# Fitting a minibinder to a Fulvimarina glycosyl transferase

The target is a family 2 glycosyl transferase from Fulvimarina manganoxydans, possibly a single domain of it: MLSVFMDSDRDDRQLAVSLSPLVSAAVEGVVREVVLVDRGVGAAVREVADYCGCAIVTPGDLEHAFKTARSDWLFFMEPGSRPEIGWTRTVADHIEAVRQGRASPEAARLKPAPADRPGFLRRFRDRPSPIAQGLLLKKPQAVGLAKQRGAQPLADLAKGLATRRLQAEMRAKFAPGP

The starting binder has 72 residues: MKRTKEEKLKELVERFDKVMEEFEKKGSEIDLEILKKFLGILKKYGFNPGENPDFEEAFELLKKLEEEVKKQ

Structure prediction before any mutation:
């Protein structure tokens, strides 16, 4: 059902945290692949990708990577973030509703988790990423964004898109501590 | 109790998701080496459906993650 894309750098801990729900979703048959866009990955990230079977692509190949994605639906997310338990059902139900003409095919985001709401996190939400709550979109739309906007980060491809909100929560970026 | 391969895998996934929620709630550090080994076992099964995962190792690794989060 989904091909997941993440801009990845050298932080293998953030990647592993995001991969947790994605590997679970792959076992359930909802996530078909995870593709890392190489934004400065290192040996540690390559090792995690090998363990989890993630593909790695260069930013210059992004349009091709979207065209050849194994699923007709793509999910953009940030490393270190993760959807809440039960998100796969919400996404699958939405995809089916769109296929049946019961829902709009426009791009969609998940909801912020309660801990990410304003008033409890000083200054970290000054300019939230356009994909902080993920971004679910159809392959033709993603290909069009890559054609228009080039090999920019996924968040920049998503900037200014009209989206609807799905009723599953997305947790903020997990940062490993000492 | 006789559990099927599918039942064992469902339990692994459900407990793992819960452990990851607890790590995030507590702001805790994850033992990355344990996490990588656990994810590798699940992924190997997902690509080779005729194979039997090492469920004993998977449950042991999961138990270590669960104990780690409780200490914090």
């Amino acid at each position: 059902m989904l091909s997941v894309f993440m801009d990845s750098d050298r932080d293998d801990r953030q990647l592993a945290v995001s991969l947790s729900p994605l590997v679970s979703a792959a076992v359930e048959g909802v996530v078909r692949e995870v593709v890392l866009v190489d934004r400065g990955v290192g040996a540690a990230v390559r090792e995690v990708a090998d363990y989890c079977g993630c593909a790695i692509v260069t930013p210059g190949d992004l349009e091709h990577a979207f065209k050849t994605a194994r699923s007709d639906w793509l999910f953009f997310m940030e490393p270190g973030s993760r959807p809440e338990i039960g998100w796969t059902r919400t996404v699958a139900d939405h995809i089916e509703a769109v296929r049946q003409g019961r829902a709009s095919p426009e791009a969609a985001r998940l909801k912020p988790a309660p801990a990410d709401r304003p008033g409890f996190l000083r200054r970290f939400r000054d300019r939230p990423s356009p994909i902080a709550q993920g971004l679910l979109l159809k392959k033709p739309q993603a290909v069009g964004l890559a054609k228009q906007r080039g090999a920019q980060p996924l968040a920049d491809l998503a900037k200014g898109l009209a989206t609807r909100r799905l009723q599953a929560e997305m947790r903020a970026k997990f940062a490993p501590g000492p | 109790m006789k559990r099927t391969k599918e039942e064992k895998l469902k339990e692994l996934v459900e407990r793992f998701d819960k452990v990851m929620e607890e790590f995030e709630k507590k702001g805790s550090e994850i033992d990355l080496e344990i996490l990588k080994k656990f994810l590798g076992i699940l992924k190997k099964y997902g690509f080779n459906p005729g194979e039997n995962p090492d469920f004993e190792e998977a449950f042991e690794l999961l138990k270590k993650l669960e104990e780690e989060v409780k200490k914090q």

The site centres on a target helix carrying A16, L19, S20, V23, A26 and V27. Target Y51 and C52 lie alongside, with R13, R82 and R171 around the rim. The binder meets this surface with its helices 1 and 2 and the loop between them. All structures and outcomes here are model predictions, untested by experiment.

## The target's central helix

In your opinion, does G to L at position 46 push the binder's affinity up or down? Up, by prediction. Glycine makes no steady contact, whereas leucine reaches from helix 2 to target A26 and V27, probably covering an unused nonpolar patch. The variant becomes the parent sequence, the best so far and the basis for the next round.

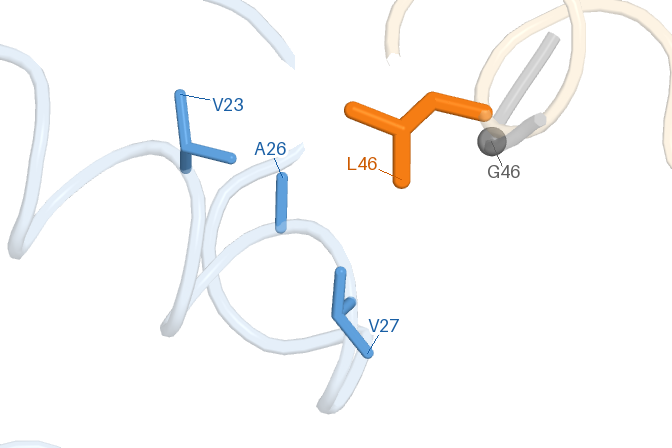
G to L at position 46 beside target V23, A26 and V27, with the old side chain gray, the new one orange and target residues blue. Dashes in these pictures mark polar contacts in a single prediction; the text counts only contacts that most of the models share.

Assuming a variant with D to N at position 17 and S to E at position 28 were built, would it bind better than the parent sequence? Probably not; it is predicted to fall far short. In the parent sequence, binder D17 hydrogen-bonds to target S20 and pairs with R82, while binder S28 makes a backbone hydrogen bond with target R13. Asparagine lacks the charge for a salt bridge, but the variant cannot be placed reliably, so the cause stays open.

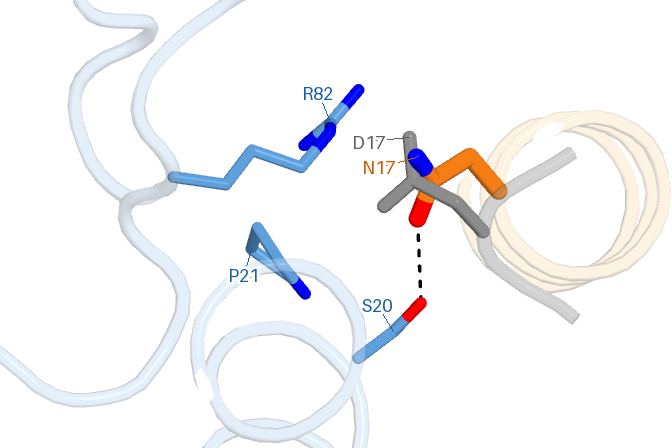
D to N at position 17, with target S20, P21 and R82.

If L to I at position 39 and K to H at position 43 went in, would the complex be more or less stable? More stable, in the model. Binder L39 touches target C52, while isoleucine also reaches L19, S20 and V23. Position 43 trades a hydrogen bond to target D50's backbone for one to L19's, and meets L22 and V23. The binder shifts and its D17 loses its bonds to target S20 and R82, which broader nonpolar contact may outweigh. Both substitutions are carried forward.

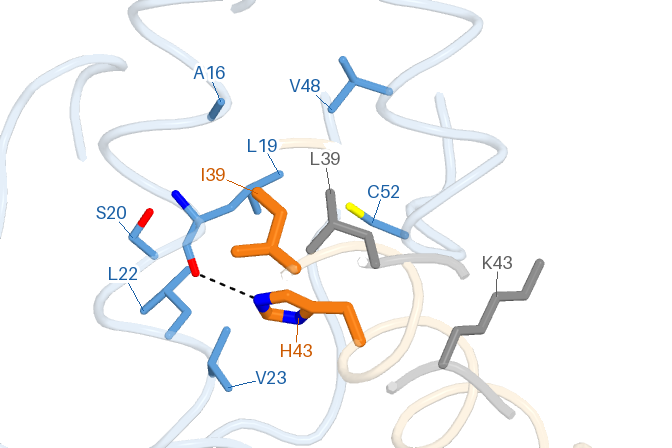
L to I at position 39 and K to H at position 43, near target L19, V23 and C52.

## Around target S20 and the neighbouring strand

Which way do F to Y at position 16 and F to L at position 47 move affinity? Sharply down, the prediction says. Tyrosine adds a hydrogen bond to target S20 but loses V23. Binder F47 rests against target A26 and V31 through V34, a region leucine only grazes here. Neither substitution can be blamed individually.

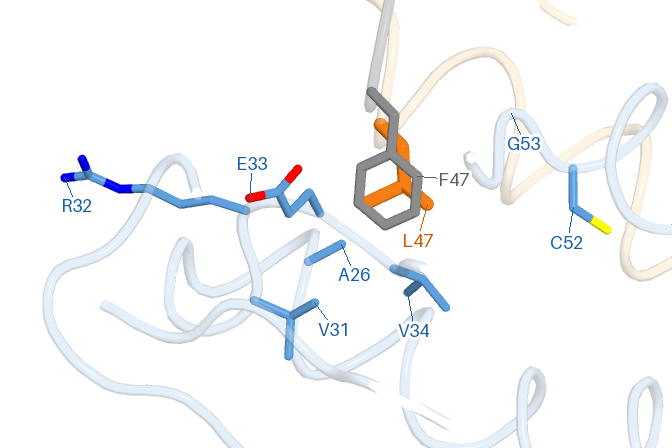
F to L at position 47, with target A26 and V31 through V34.

Would a binder with F to Y at position 16 and M to Y at position 20 beat the parent sequence? Probably not; weaker binding is expected. Binder Y16 hydrogen-bonds to target S20 and this time keeps V23. Binder Y20 reaches target S20, P21 and I85, where methionine only brushes S20. These added contacts do not explain the decline.

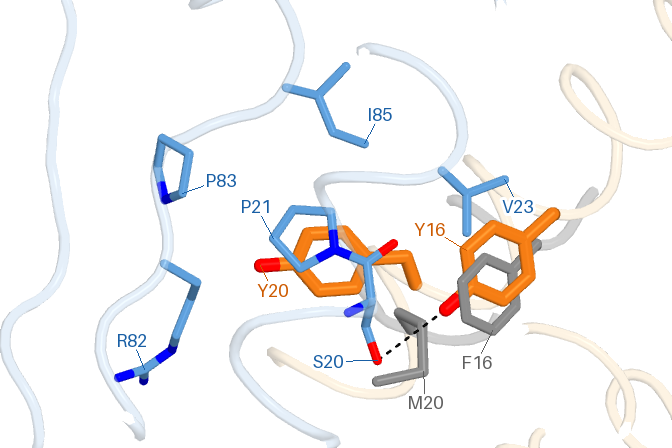
F to Y at position 16 and M to Y at position 20, near target S20, P21, V23 and I85.

With M to Y at position 20 and L to M at position 35, is the complex more or less stable? Much less stable, as modelled. In the parent sequence, binder M20 skims target S20 and binder L35 sits against target A16. The variant has no dependable placement from which to read new contacts.

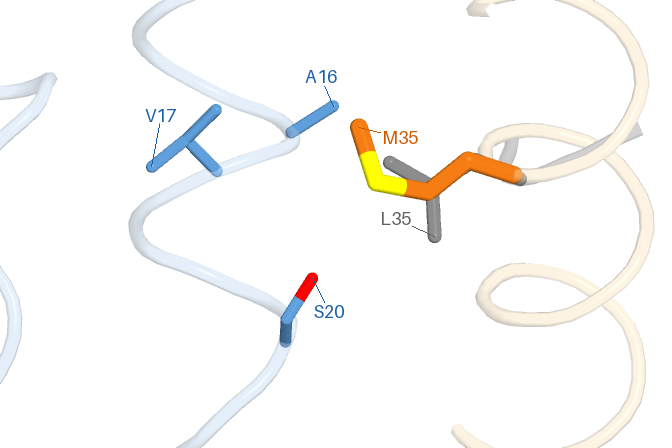
L to M at position 35, with target A16, V17 and S20.

Does L to M at position 35 alone raise or lower affinity? It lowers predicted affinity. Methionine still touches target A16, but binder F16 loses target V23 and binder E24 no longer lies against target R171. Branched leucine may seat the helices better than flexible methionine.

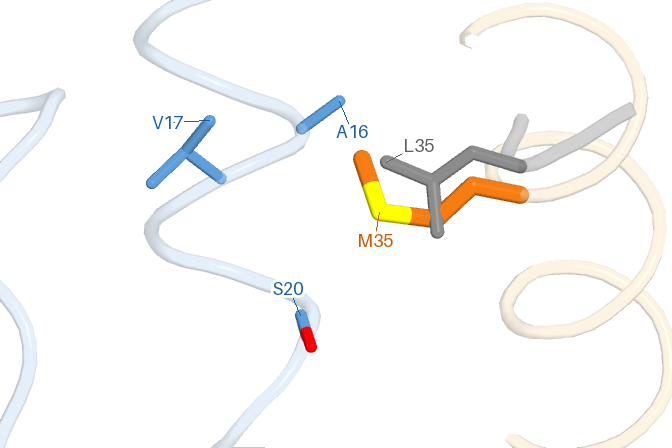
The lone substitution L to M at position 35, near target A16, V17 and S20.

If built, would a variant with M to Y at position 20 and K to S at position 44 outdo the parent sequence? Probably not; it is computed to fall short. Tyrosine hydrogen-bonds to target V17's backbone and touches S20 and R82. Serine, however, hardly reaches target Y51, which the long lysine leans on, and that loss may offset the gain.

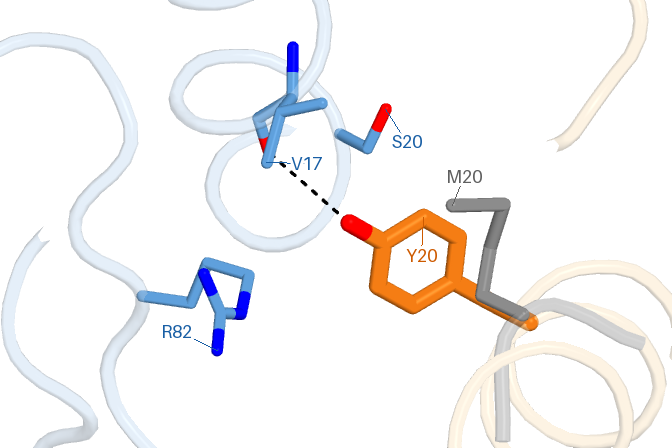
M to Y at position 20, with target V17, S20 and R82.

Would M to F at position 20 and I to A at position 39 leave the complex more or less stable? Far less stable, by prediction, with no trustworthy binding arrangement. Binder M20 has little contact to lose, but I39 spans target L19, S20, V23 and C52. Alanine plausibly leaves a hollow there, though phenylalanine may contribute too.

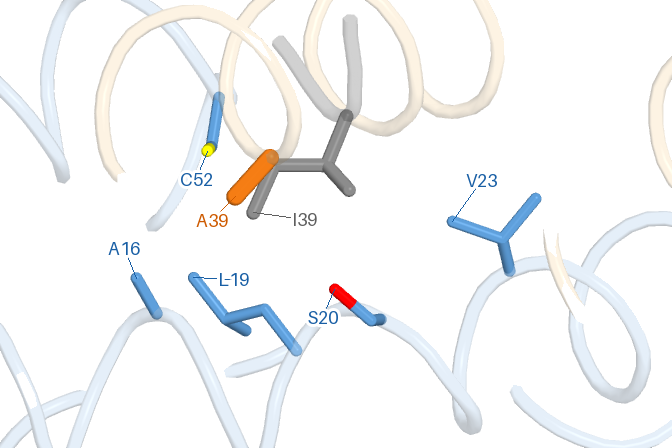
I to A at position 39, among target A16, L19, S20, V23 and C52.

## The end of helix 2 and the charged rim

What is your view of H to L at position 43 with F to L at position 47: affinity up or down? Up, by a large predicted margin. Binder L43 gives up histidine's hydrogen bond and nestles against target L19 and C52. Binder L47 covers less than phenylalanine but keeps target R32, V34 and the backbone hydrogen bond with R70. Binder K44 gains hydrogen bonds to the backbone of target D50 and C52, and binder E21 pairs with target R171.

Since L47 also appears in an earlier losing pair, its value may depend on its neighbours. Both leucines join the parent sequence.

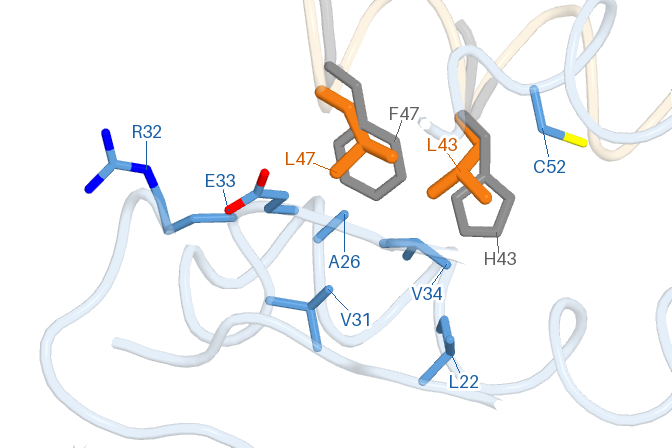
H to L at position 43 and F to L at position 47, near target L22, R32, V34 and C52.

Would a variant with D to L at position 17 and E to F at position 21 bind better than the parent sequence? Probably not; the model has it weaker. Position 17 only skims target S24 either way. Phenylalanine finds no steady partner, forfeiting glutamate's contact with target I85 and its salt bridge to R171, the likelier cost.

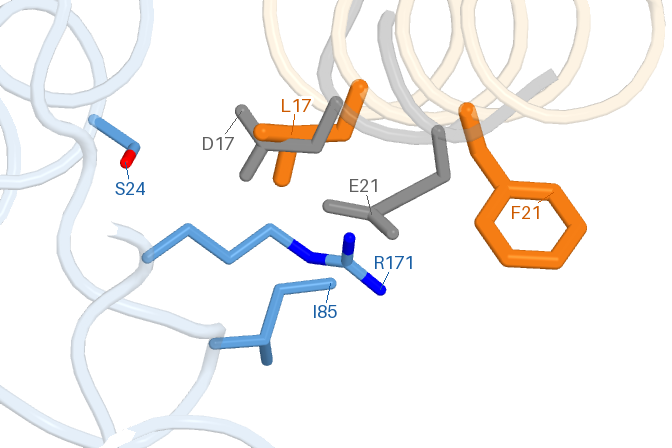
D to L at position 17 and E to F at position 21, with target S24, I85 and R171.

If I to G at position 39 and K to D at position 44 went in, would stability rise or fall? It is predicted to fall steeply. Glycine all but vacates isoleucine's place between target L19, V23 and C52, and tends to loosen helices. Aspartate keeps contact with target C52 but loses Y51 and the hydrogen bonds to the backbone. Either substitution could be responsible.

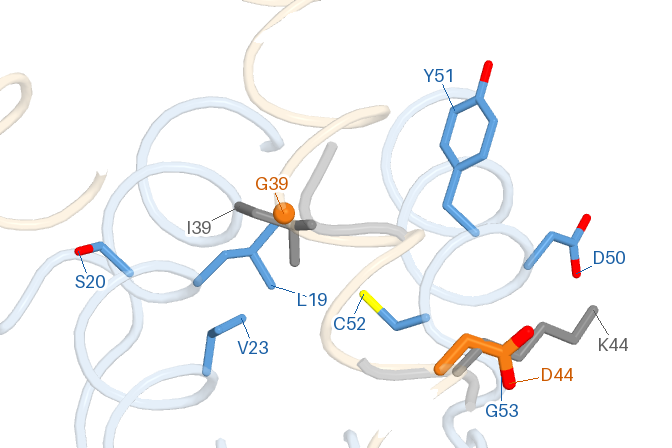
I to G at position 39 and K to D at position 44, near target L19, V23, Y51 and C52.

Do you expect K to E at position 10 to push affinity up or down? Neither direction, it seems from the prediction. Neither side chain steadily touches the target, which probably explains why reversing the charge matters little. The parent sequence keeps lysine.

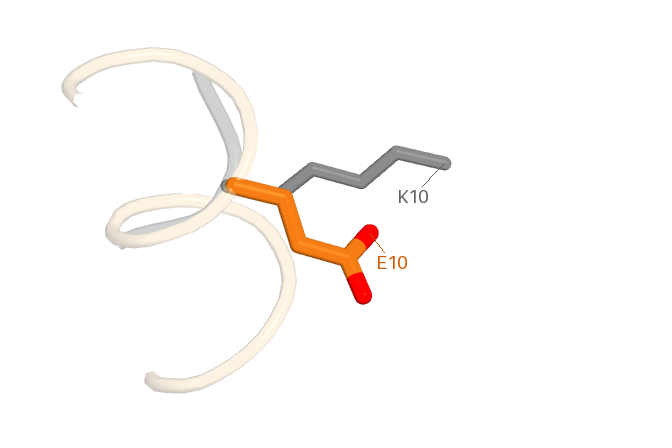
K to E at position 10, with no target residue close enough to draw.

Assuming E to D at position 24 and L to D at position 32 were made, would the variant beat the parent sequence? Probably not; its modelled binding is weaker. Binder D24 retains salt bridges to target R82 and R171, and binder D32 adds one to target R13. Yet binder E21 loses its bridge to target R171, and binder I39 loses target C52. Aspartate's poor fit in helices may play a part.

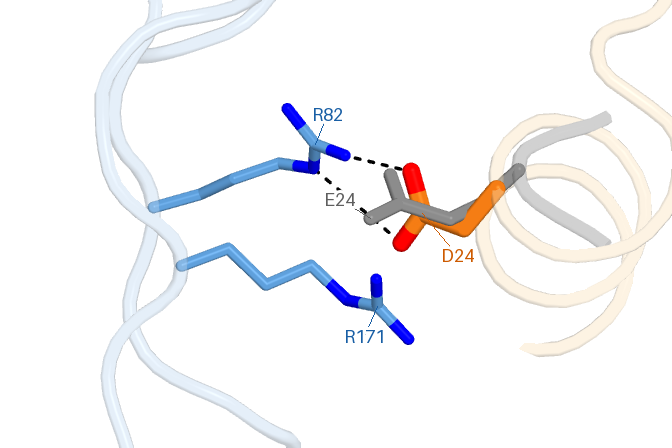
E to D at position 24, with target R82 and R171.

## Between target L19 and C52

With G to I at position 40 and L to A at position 43, would the complex be more or less stable? Much less stable, computationally. Isoleucine makes firmer contact with target Y51 than glycine does, but alanine keeps only C52 and loses L19. The binder shifts, and helix 1 loses contacts with target V27 and I85. Added bulk at 40, lost bulk at 43, or both may unseat it.

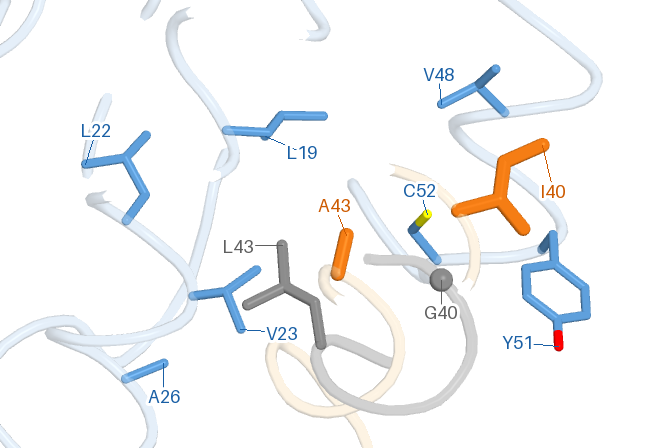
G to I at position 40 and L to A at position 43, near target L19, Y51 and C52.

Would you say I to E at position 30 and I to R at position 39 send affinity up or down? Far down, as predicted. Position 30 loses its backbone hydrogen bond with target R13. Arginine hydrogen-bonds to target S20 and keeps V23, but loses A16, L19 and C52. A charged side chain probably suits this largely nonpolar spot poorly, though it is not tried alone.

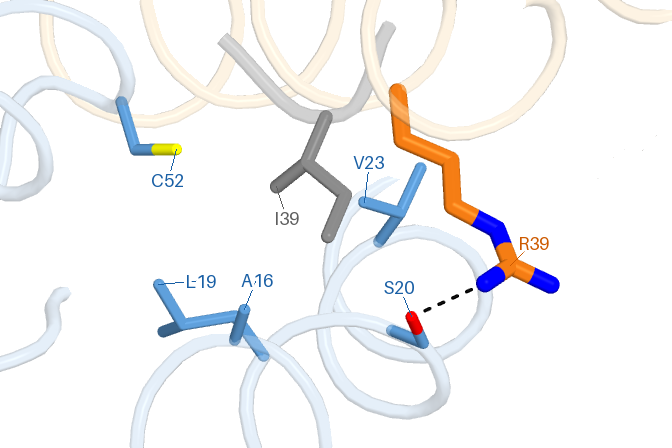
I to R at position 39, among target A16, L19, S20, V23 and C52.

Would M to Y at position 20 and K to S at position 44, now made in the current parent sequence, improve binding? Probably not; the predictions are about even. Tyrosine adds target R82 to methionine's contact with S20. Serine keeps target C52, including the backbone hydrogen bond, but loses D50 and Y51. The same pair fares worse earlier, so context seems to matter. Neither substitution is kept.

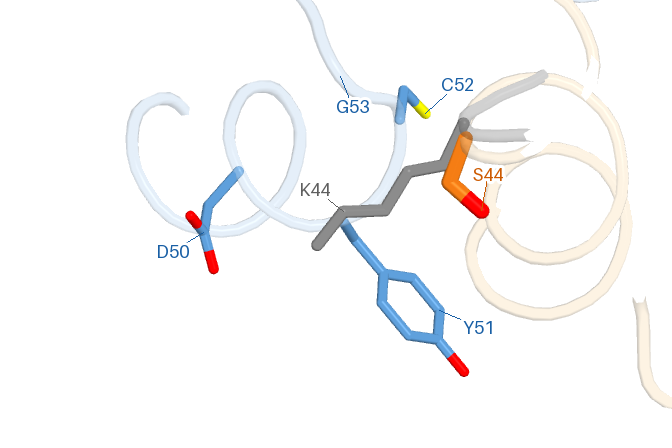
K to S at position 44, with target D50, Y51, C52 and G53.

## What the target wants

The best design, predicted to bind far better than the start, carries I39, L43, L46 and L47: MKRTKEEKLKELVERFDKVMEEFEKKGSEIDLEILKKFIGILLKYLLNPGENPDFEEAFELLKKLEEEVKKQ

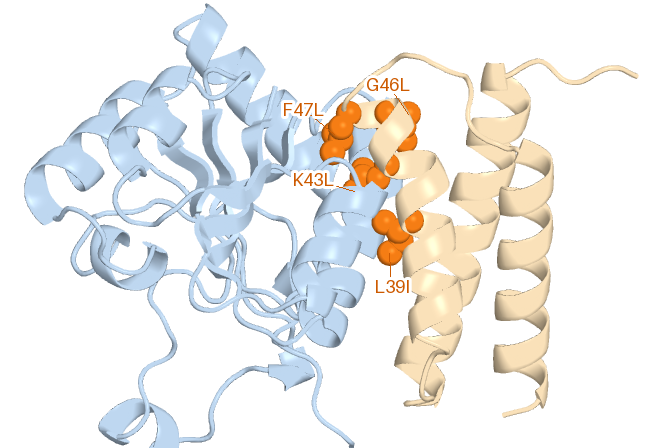
The final complex, with the target pale blue, the binder pale orange and side chains that differ from the start as orange spheres.

The predictions favor branched, nonpolar side chains along binder helix 2: L35 against target A16, I39 between target L19, V23 and C52, L43 against target L19 and C52, and L46 over target A26 and V27. Binder L47, beside target R32 and V34, is favored in company with L43. At the rim, the models support keeping binder E21 and E24 facing target R171 and R82, and binder K44 along target Y51. Binder position 10 appears tolerant of charge reversal.

The predictions argue against methionine at 35 and, on the evidence of paired substitutions, against tiny or charged residues at 39, alanine at 43 and tyrosine at 16. No variant with an aromatic residue at 20 comes out ahead. An extra hydrogen bond or salt bridge does not reliably help, so the models favor filling the nonpolar centre while preserving the existing contacts around it.